Biochemist: The target is a YlxR domain-containing protein from the Terrabacteria group: MPKKIPMRKCVATGEQLPKKELLRVVRTPEGTLAVDVTGRMNGHGAYLKKDVAVIEVAKKNNALAKALSQKIPDEFWDEIAKAMK

The starting design is a 73-residue minibinder: DDELFQFALDFADQGLLERIKTRRERRRYIRLLKRAIRVLREIRKELEGEYREEVDEVIAYLERSVRILEALQ

Co-folded model of the target and the binder:
Amino acid sequence: MPKKIPMRKCVATGEQLPKKELLRVVRTPEGTLAVDVTGRMNGHGAYLKKDVAVIEVAKKNNALAKALSQKIPDEFWDEIAKAMK
Amino acid sequence: DDELFQFALDFADQGLLERIKTRRERRRYIRLLKRAIRVLREIRKELEGEYREEVDEVIAYLERSVRILEALQ
Repeated sequence: MPKKIPMRKCVATGEQLPKKELLRVVRTPEGTLAVDVTGRMNGHGAYLKKDVAVIEVAKKNNALAKALSQKIPDEFWDEIAKAMK
Repeated sequence: DDELFQFALDFADQGLLERIKTRRERRRYIRLLKRAIRVLREIRKELEGEYREEVDEVIAYLERSVRILEALQ
């Protein structure tokens, strides 16, 4: 019998993946961007596949900015890349 | 129910509790959340380890959300 495991969609690629293979980026209620390594931060979240190649895809198709309804500063992309290591 | 499972995950992930403003919305979401909790409890019976723990954390968040919404009614 197939088990229903919790899956989320990578906003850049559309892949459905378990949470451990994804990085959650959150727009907090205060309106700030954060990388949510625990998955417990409050706010509007979006998921990216943990693959540094996906960063360029997400920049090119603007997927993260669209998902969070705001611009993503260049320095924040550096935080994302560091969290994917 | 796949739809309620996905709703539960979205509710927790996207901070939807903070978007519920009216008495009518609170009543609607309380009903939806209670249904989603029942679905999550059935799903967790078939899960083990980290996936069960993840679902248990979602259940806890939804239960807390129901308590907050009921208190505001």

Where do they meet?

Structural biologist: At a basic site spanning the target's N-terminal stretch through R8, helix residues K19 and K20, and a loop around R40 leading into a strand bearing H44 and Y47. All structures and substitution effects here are computed, not measured. Each candidate is compared with the template, the best binder so far.

Biochemist: Does E to K at position 53, with E to D at position 54, enhance affinity?

Structural biologist: Binder E53 has no stable contact, while E54 lies against target P6 and K19 and salt-bridges R8. Predicted affinity is enhanced, making this the template. D54 keeps those partners, K53 gains none, and binder L47 leaves target I5. The shorter acid may fit better, though neither substitution is tested alone.

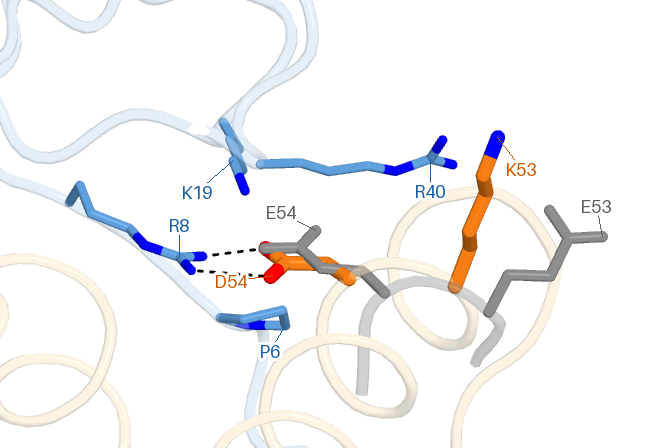
E to D at position 54 and E to K at position 53 (old gray, new orange), with target P6, R8, K19 and R40 (blue). Only one of the repeated predictions is pictured each time, with dashes for its possible hydrogen bonds; the text follows the consensus of the predictions, so the two can differ.

Biochemist: Are E to N at position 18, E to D at position 57 and Y to Q at position 61 an improvement?

Structural biologist: Binder E18 grazes target P29 and N42, E57 salt-bridges target R40, and Y61 skims target N42. They are a predicted improvement, and all carry forward. N18 hydrogen-bonds to target N42, D57 keeps the bridge, and Q61 brushes target G39. The new hydrogen bond plausibly contributes.

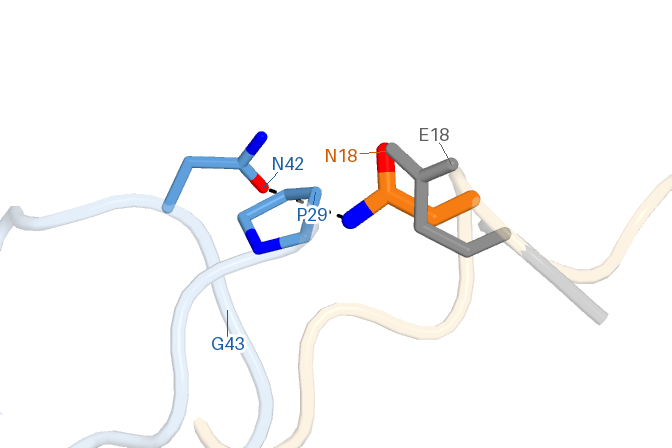
E to N at position 18, with target P29, N42 and G43.

Biochemist: After D to E at position 13 and G to Y at position 15, does the binder attach better?

Structural biologist: Binder D13 salt-bridges target R8 and hydrogen-bonds to R24, G45 and Y47; binder G15 pairs backbones with target G43. Modelled attachment is far weaker, with no reliable pose. Larger residues may disrupt this close backbone approach.

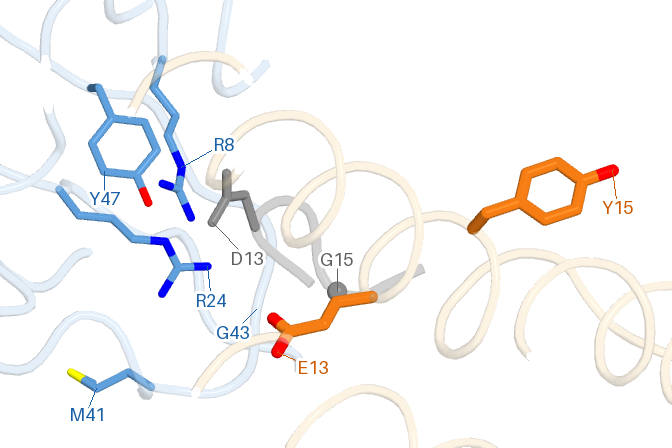
Substitutions at positions 13 and 15, overlaid on the template's pose, with target R8, R24, G43 and Y47.

Biochemist: Should I prioritize A to D at position 12 with L to Q at position 47?

Structural biologist: Binder A12 grazes target R24, and L47 rests against target K3. Deprioritize it: predicted binding falls sharply, and placement is uncertain. Even beside a basic surface, an acid may be costly if partly buried.

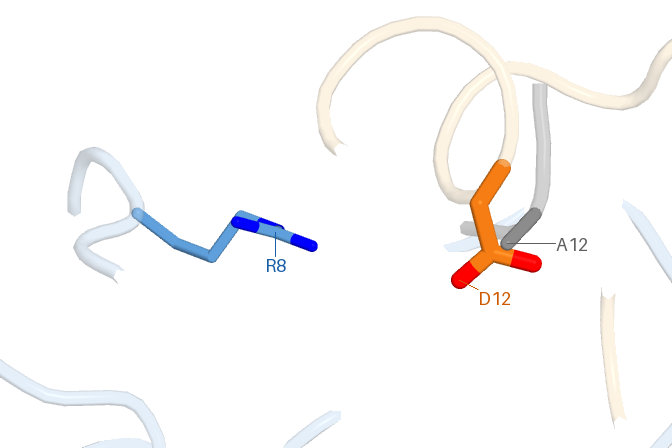
A to D at position 12, with target R8.

Biochemist: Could D to M at position 54 and V to L at position 55 cost some grip?

Structural biologist: Both original residues touch target P6, and D54 also engages target R8 and K19. The predicted grip loosens greatly, leaving no dependable pose. Methionine cannot form the salt bridge, and leucine may crowd the proline.

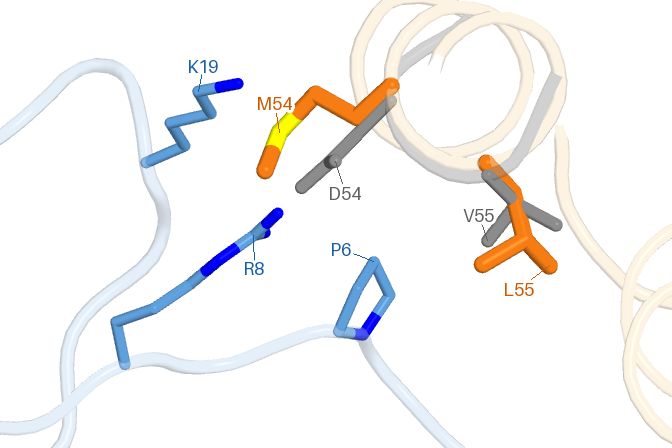
Substitutions at positions 54 and 55, overlaid on the template's pose, with target P6, R8 and K19.

Biochemist: Do N to T at position 18, K to W at position 53 and D to F at position 54 enhance affinity?

Structural biologist: Binder N18 bonds to target N42, K53 sits near like-charged target R40, and D54 bridges to target R8. Computed affinity is greatly diminished, and the arrangement is unresolved. Losing the acid is again a suspect.

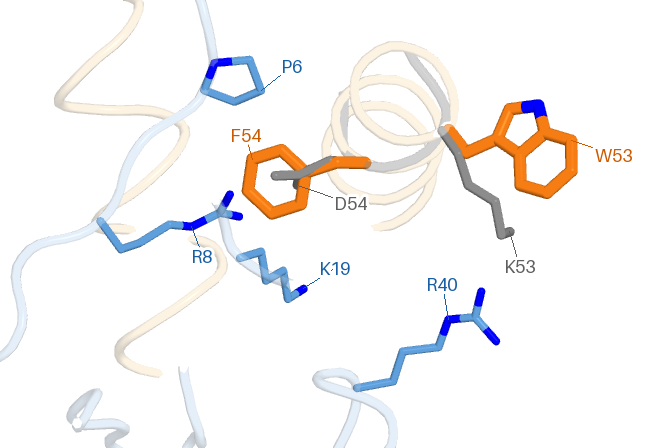
Substitutions at positions 53 and 54, overlaid on the template's pose, with target P6, R8, K19 and R40.

Biochemist: Is R to E at position 19 with L to A at position 40 an improvement?

Structural biologist: Binder R19 hydrogen-bonds to target H44; binder L40 has no lasting target contact. Predicted binding is neither better nor worse, so the template stays. Neither new residue holds a contact, and binder F5 loses target I5. That hydrogen bond seems dispensable.

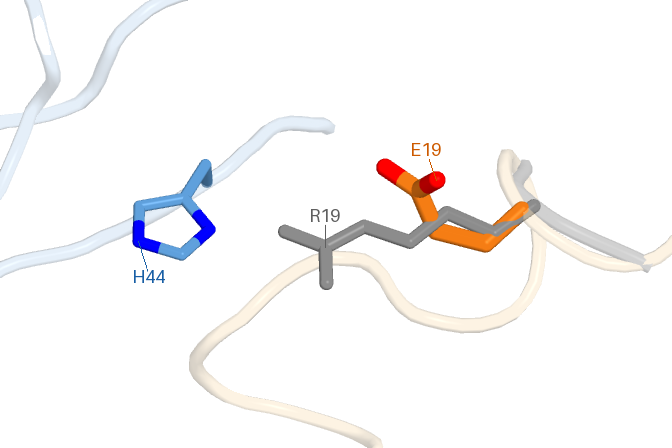
R to E at position 19, with target H44.

Biochemist: With I to T at position 43 and Q to F at position 61, does it attach better?

Structural biologist: Binder I43 leans on target K4, and Q61 brushes target G39. It is predicted to attach less well. T43 keeps its partner, F61 has none, and binder L9 gains target P6. These contacts don't clearly explain the decline.

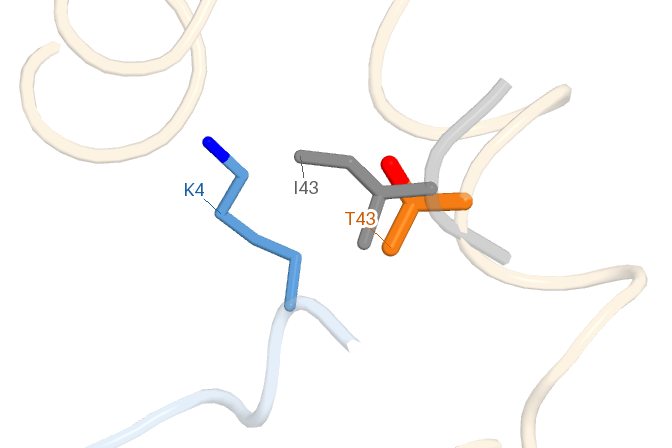
I to T at position 43, with target K4.

Biochemist: Should I prioritize R to Q at position 19, D to E at position 54 and D to Y at position 57?

Structural biologist: The originals bond to target H44, R8 and R40, respectively. Deprioritize this candidate: expected binding drops steeply. E54 keeps its contacts, but Y57 meets target R40 without a salt bridge, and binder Q19 and N18 lack the earlier hydrogen bonds. Those polar losses may add up.

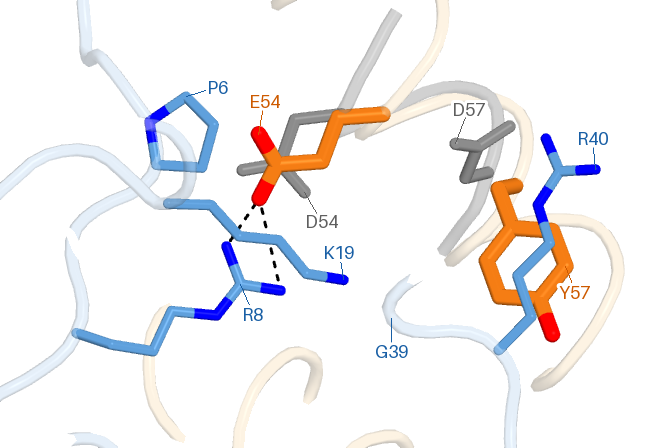
Substitutions at positions 54 and 57, with target P6, R8, K19, G39 and R40.

Biochemist: Could Q to E at position 14, E to K at position 50 and K to F at position 53 cost grip?

Structural biologist: Binder Q14 contacts target H44, E50 grazes target K20, and K53 neighbors target R40. The modelled grip loosens severely, with no trustworthy pose. Repulsion between the new lysine and target K20 is one possibility.

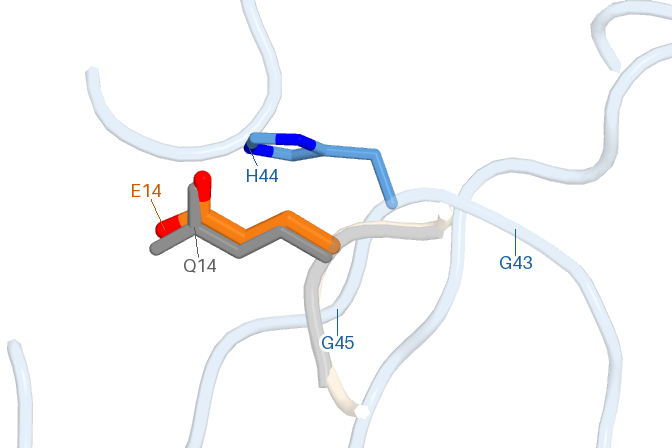
Q to E at position 14, overlaid on the template's pose, with target G43, H44 and G45.

Biochemist: Does A to V at position 12 with Q to Y at position 14 enhance affinity?

Structural biologist: Binder A12 skims target R24, and Q14 lies against target H44. Predicted affinity is enhanced, and this becomes the template. V12 brushes target R24 and G43, while Y14 covers target H44 and G45. Binder D2 and L9 gain packing against target K4 and P6, respectively. The larger side chains probably fill the interface better.

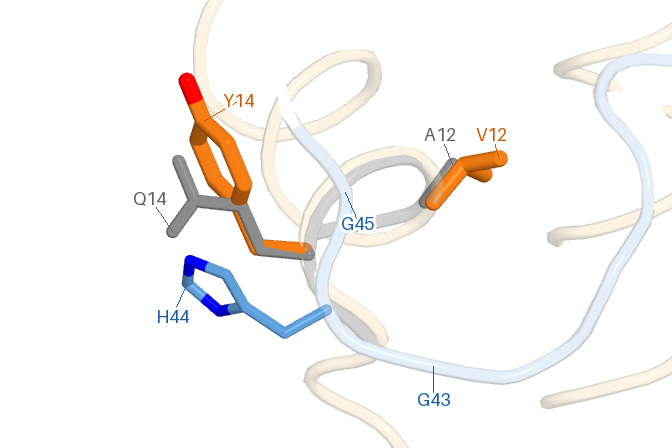
Substitutions at positions 12 and 14, with target G43, H44 and G45.

Biochemist: Is E to V at position 42 with D to Y at position 54 an improvement?

Structural biologist: Binder E42 has no regular partner; D54 engages target P6, K19 and R8. It is a large predicted regression, without a settled pose. Tyrosine's bulk and missing charge likely suit this spot poorly.

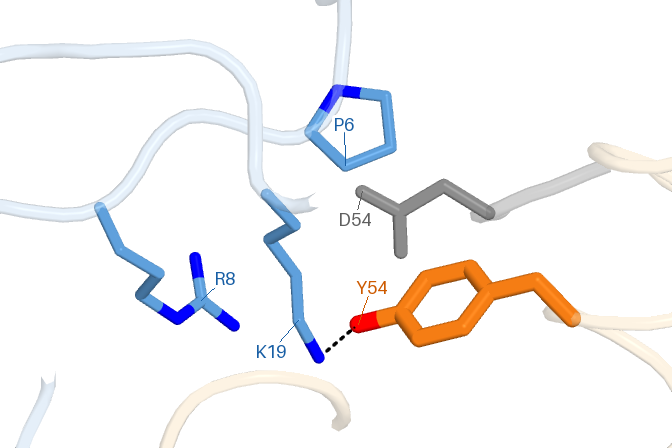
D to Y at position 54, with target P6, R8 and K19.

Biochemist: After D to Y at position 2 and D to E at position 54, does it attach better?

Structural biologist: These aspartates salt-bridge target K4 and R8, respectively. Computed attachment is far poorer, and placement is unreliable. Glutamate has formed the latter bridge before, so losing binder D2 may matter, though the extra length could too.

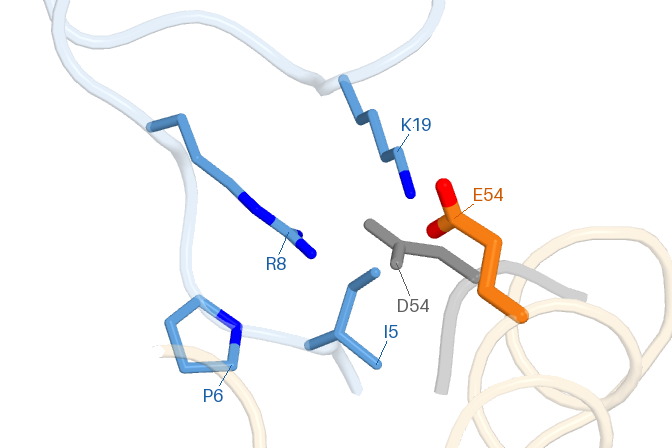
D to E at position 54, with target I5, P6, R8 and K19.

Biochemist: Should I prioritize V to H at position 12 with L to Y at position 47?

Structural biologist: Binder V12 brushes target R24 and G43, and L47 contacts target K3. Deprioritize it: predicted binding falls sharply. Yet H12 hydrogen-bonds to target R24 and G39, and Y47 of the binder to target K4's backbone. Binder N18 loses its hydrogen bond and I43 its packing, so the bulkier residues may displace more useful contacts.

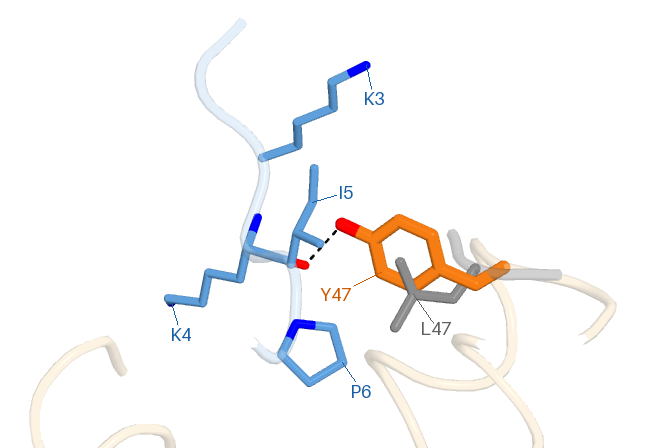
L to Y at position 47, with target K3, K4, I5 and P6.

Biochemist: Could D to E at position 13 with R to L at position 19 cost grip?

Structural biologist: Binder D13 links target R8, R24, G45 and Y47; binder R19 reaches target H44. The predicted grip loosens drastically, with no credible pose. Since position 19 tolerated another substitution, the longer acid is the likelier cause.

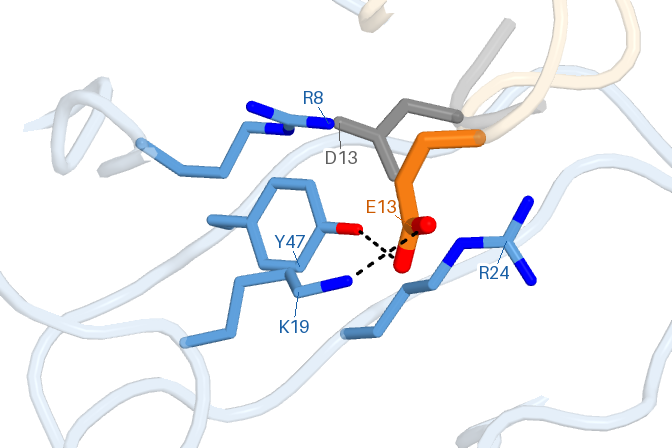
D to E at position 13, with target R8, K19, R24 and Y47.

Biochemist: Does F to M at position 5 with D to E at position 13 enhance affinity?

Structural biologist: Binder F5 covers target K4, I5 and P6, and D13 holds that same network. Modelled affinity is greatly diminished. M5 only grazes target K4, and binder Y51 loses target P6. E13 keeps its backbone bonds but loses the bridge to target R8 and hydrogen bond to target Y47. Both substitutions plausibly hurt.

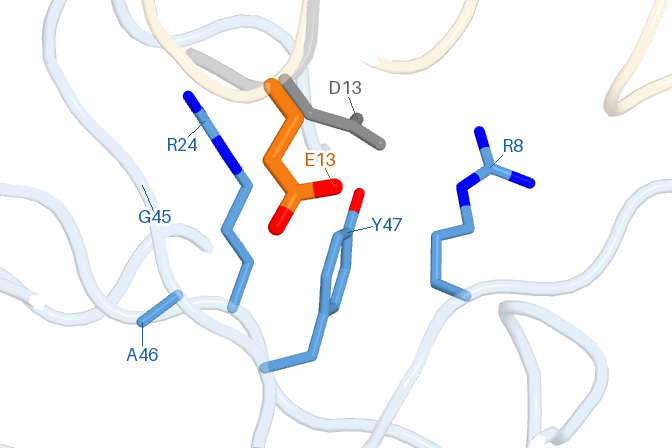
D to E at position 13, with target R8, R24, G45 and Y47.

Biochemist: Are E to L at position 42 and E to R at positions 46 and 50 an improvement?

Structural biologist: Binder E42 lacks a stable partner, E46 skims target K3, and E50 rests against target K20. They are a major predicted regression, with no clear pose. The arginines probably repel those lysines.

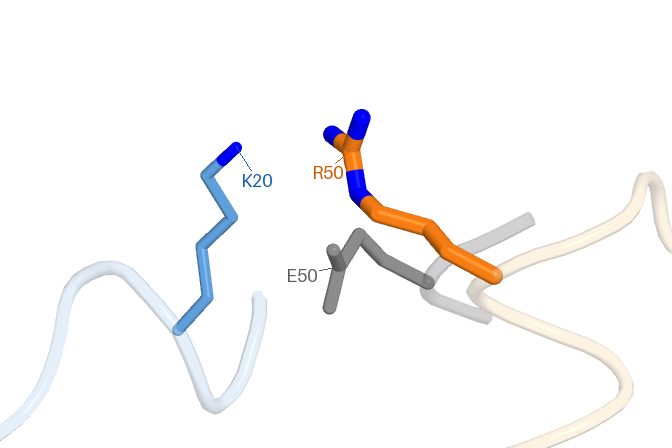
E to R at position 50, overlaid on the template's pose, with target K20.

Biochemist: After Y to Q at position 14 and N to Q at position 18, does it attach better?

Structural biologist: Binder Y14 covers target H44 and G45, and N18 bonds to target N42. It is expected to attach less well. Q14 retains only target H44, and Q18 trades the hydrogen bond for contact with target P29. The packing gained by binder D2 and L9 also disappears, suggesting that tyrosine helps seat the first helix.

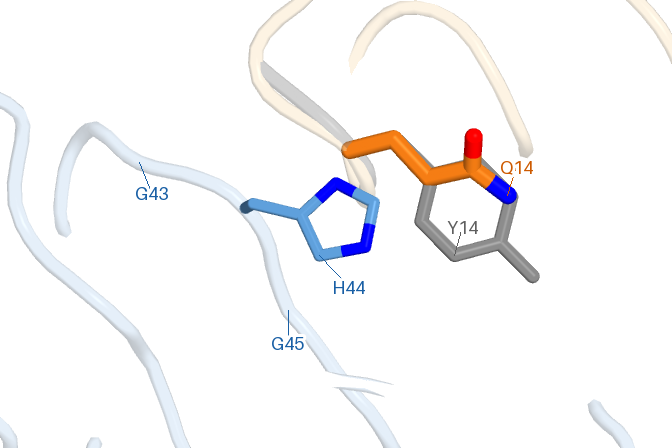
Y to Q at position 14, with target G43, H44 and G45.

Biochemist: Which design is best overall?

Structural biologist: The template carrying V12, Y14, N18, K53, D54, D57 and Q61, with a confidently modelled interface and far better predicted binding than the start: DDELFQFALDFVDYGLLNRIKTRRERRRYIRLLKRAIRVLREIRKELEGEYRKDVDDVIAQLERSVRILEALQ

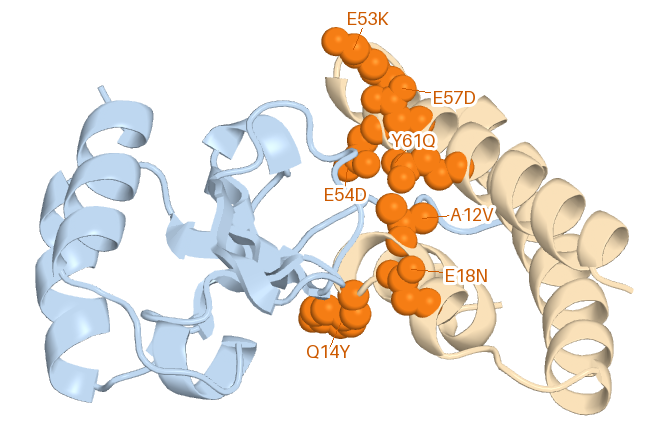
The final complex, with target pale blue, binder pale orange and substituted side chains as orange spheres.

Biochemist: What does this target want from a binder?

Structural biologist: Substitutions came in groups, so individual roles are inferred. The predictions favor short acids at binder positions 13 and 54, both pairing with target R8, and acids at 2 and 57 for target K4 and R40. They favor hydrophobic binder residues F5, L9, Y51 and V55 around target P6. Along target N42 to G45, they favor the binder's aromatic Y14, small G15 and hydrogen-bonding N18, with a modest nonpolar residue at 12. They argue against lengthening binder D13, removing the charge at 54, or facing target lysines with basic residues at 46 and 50.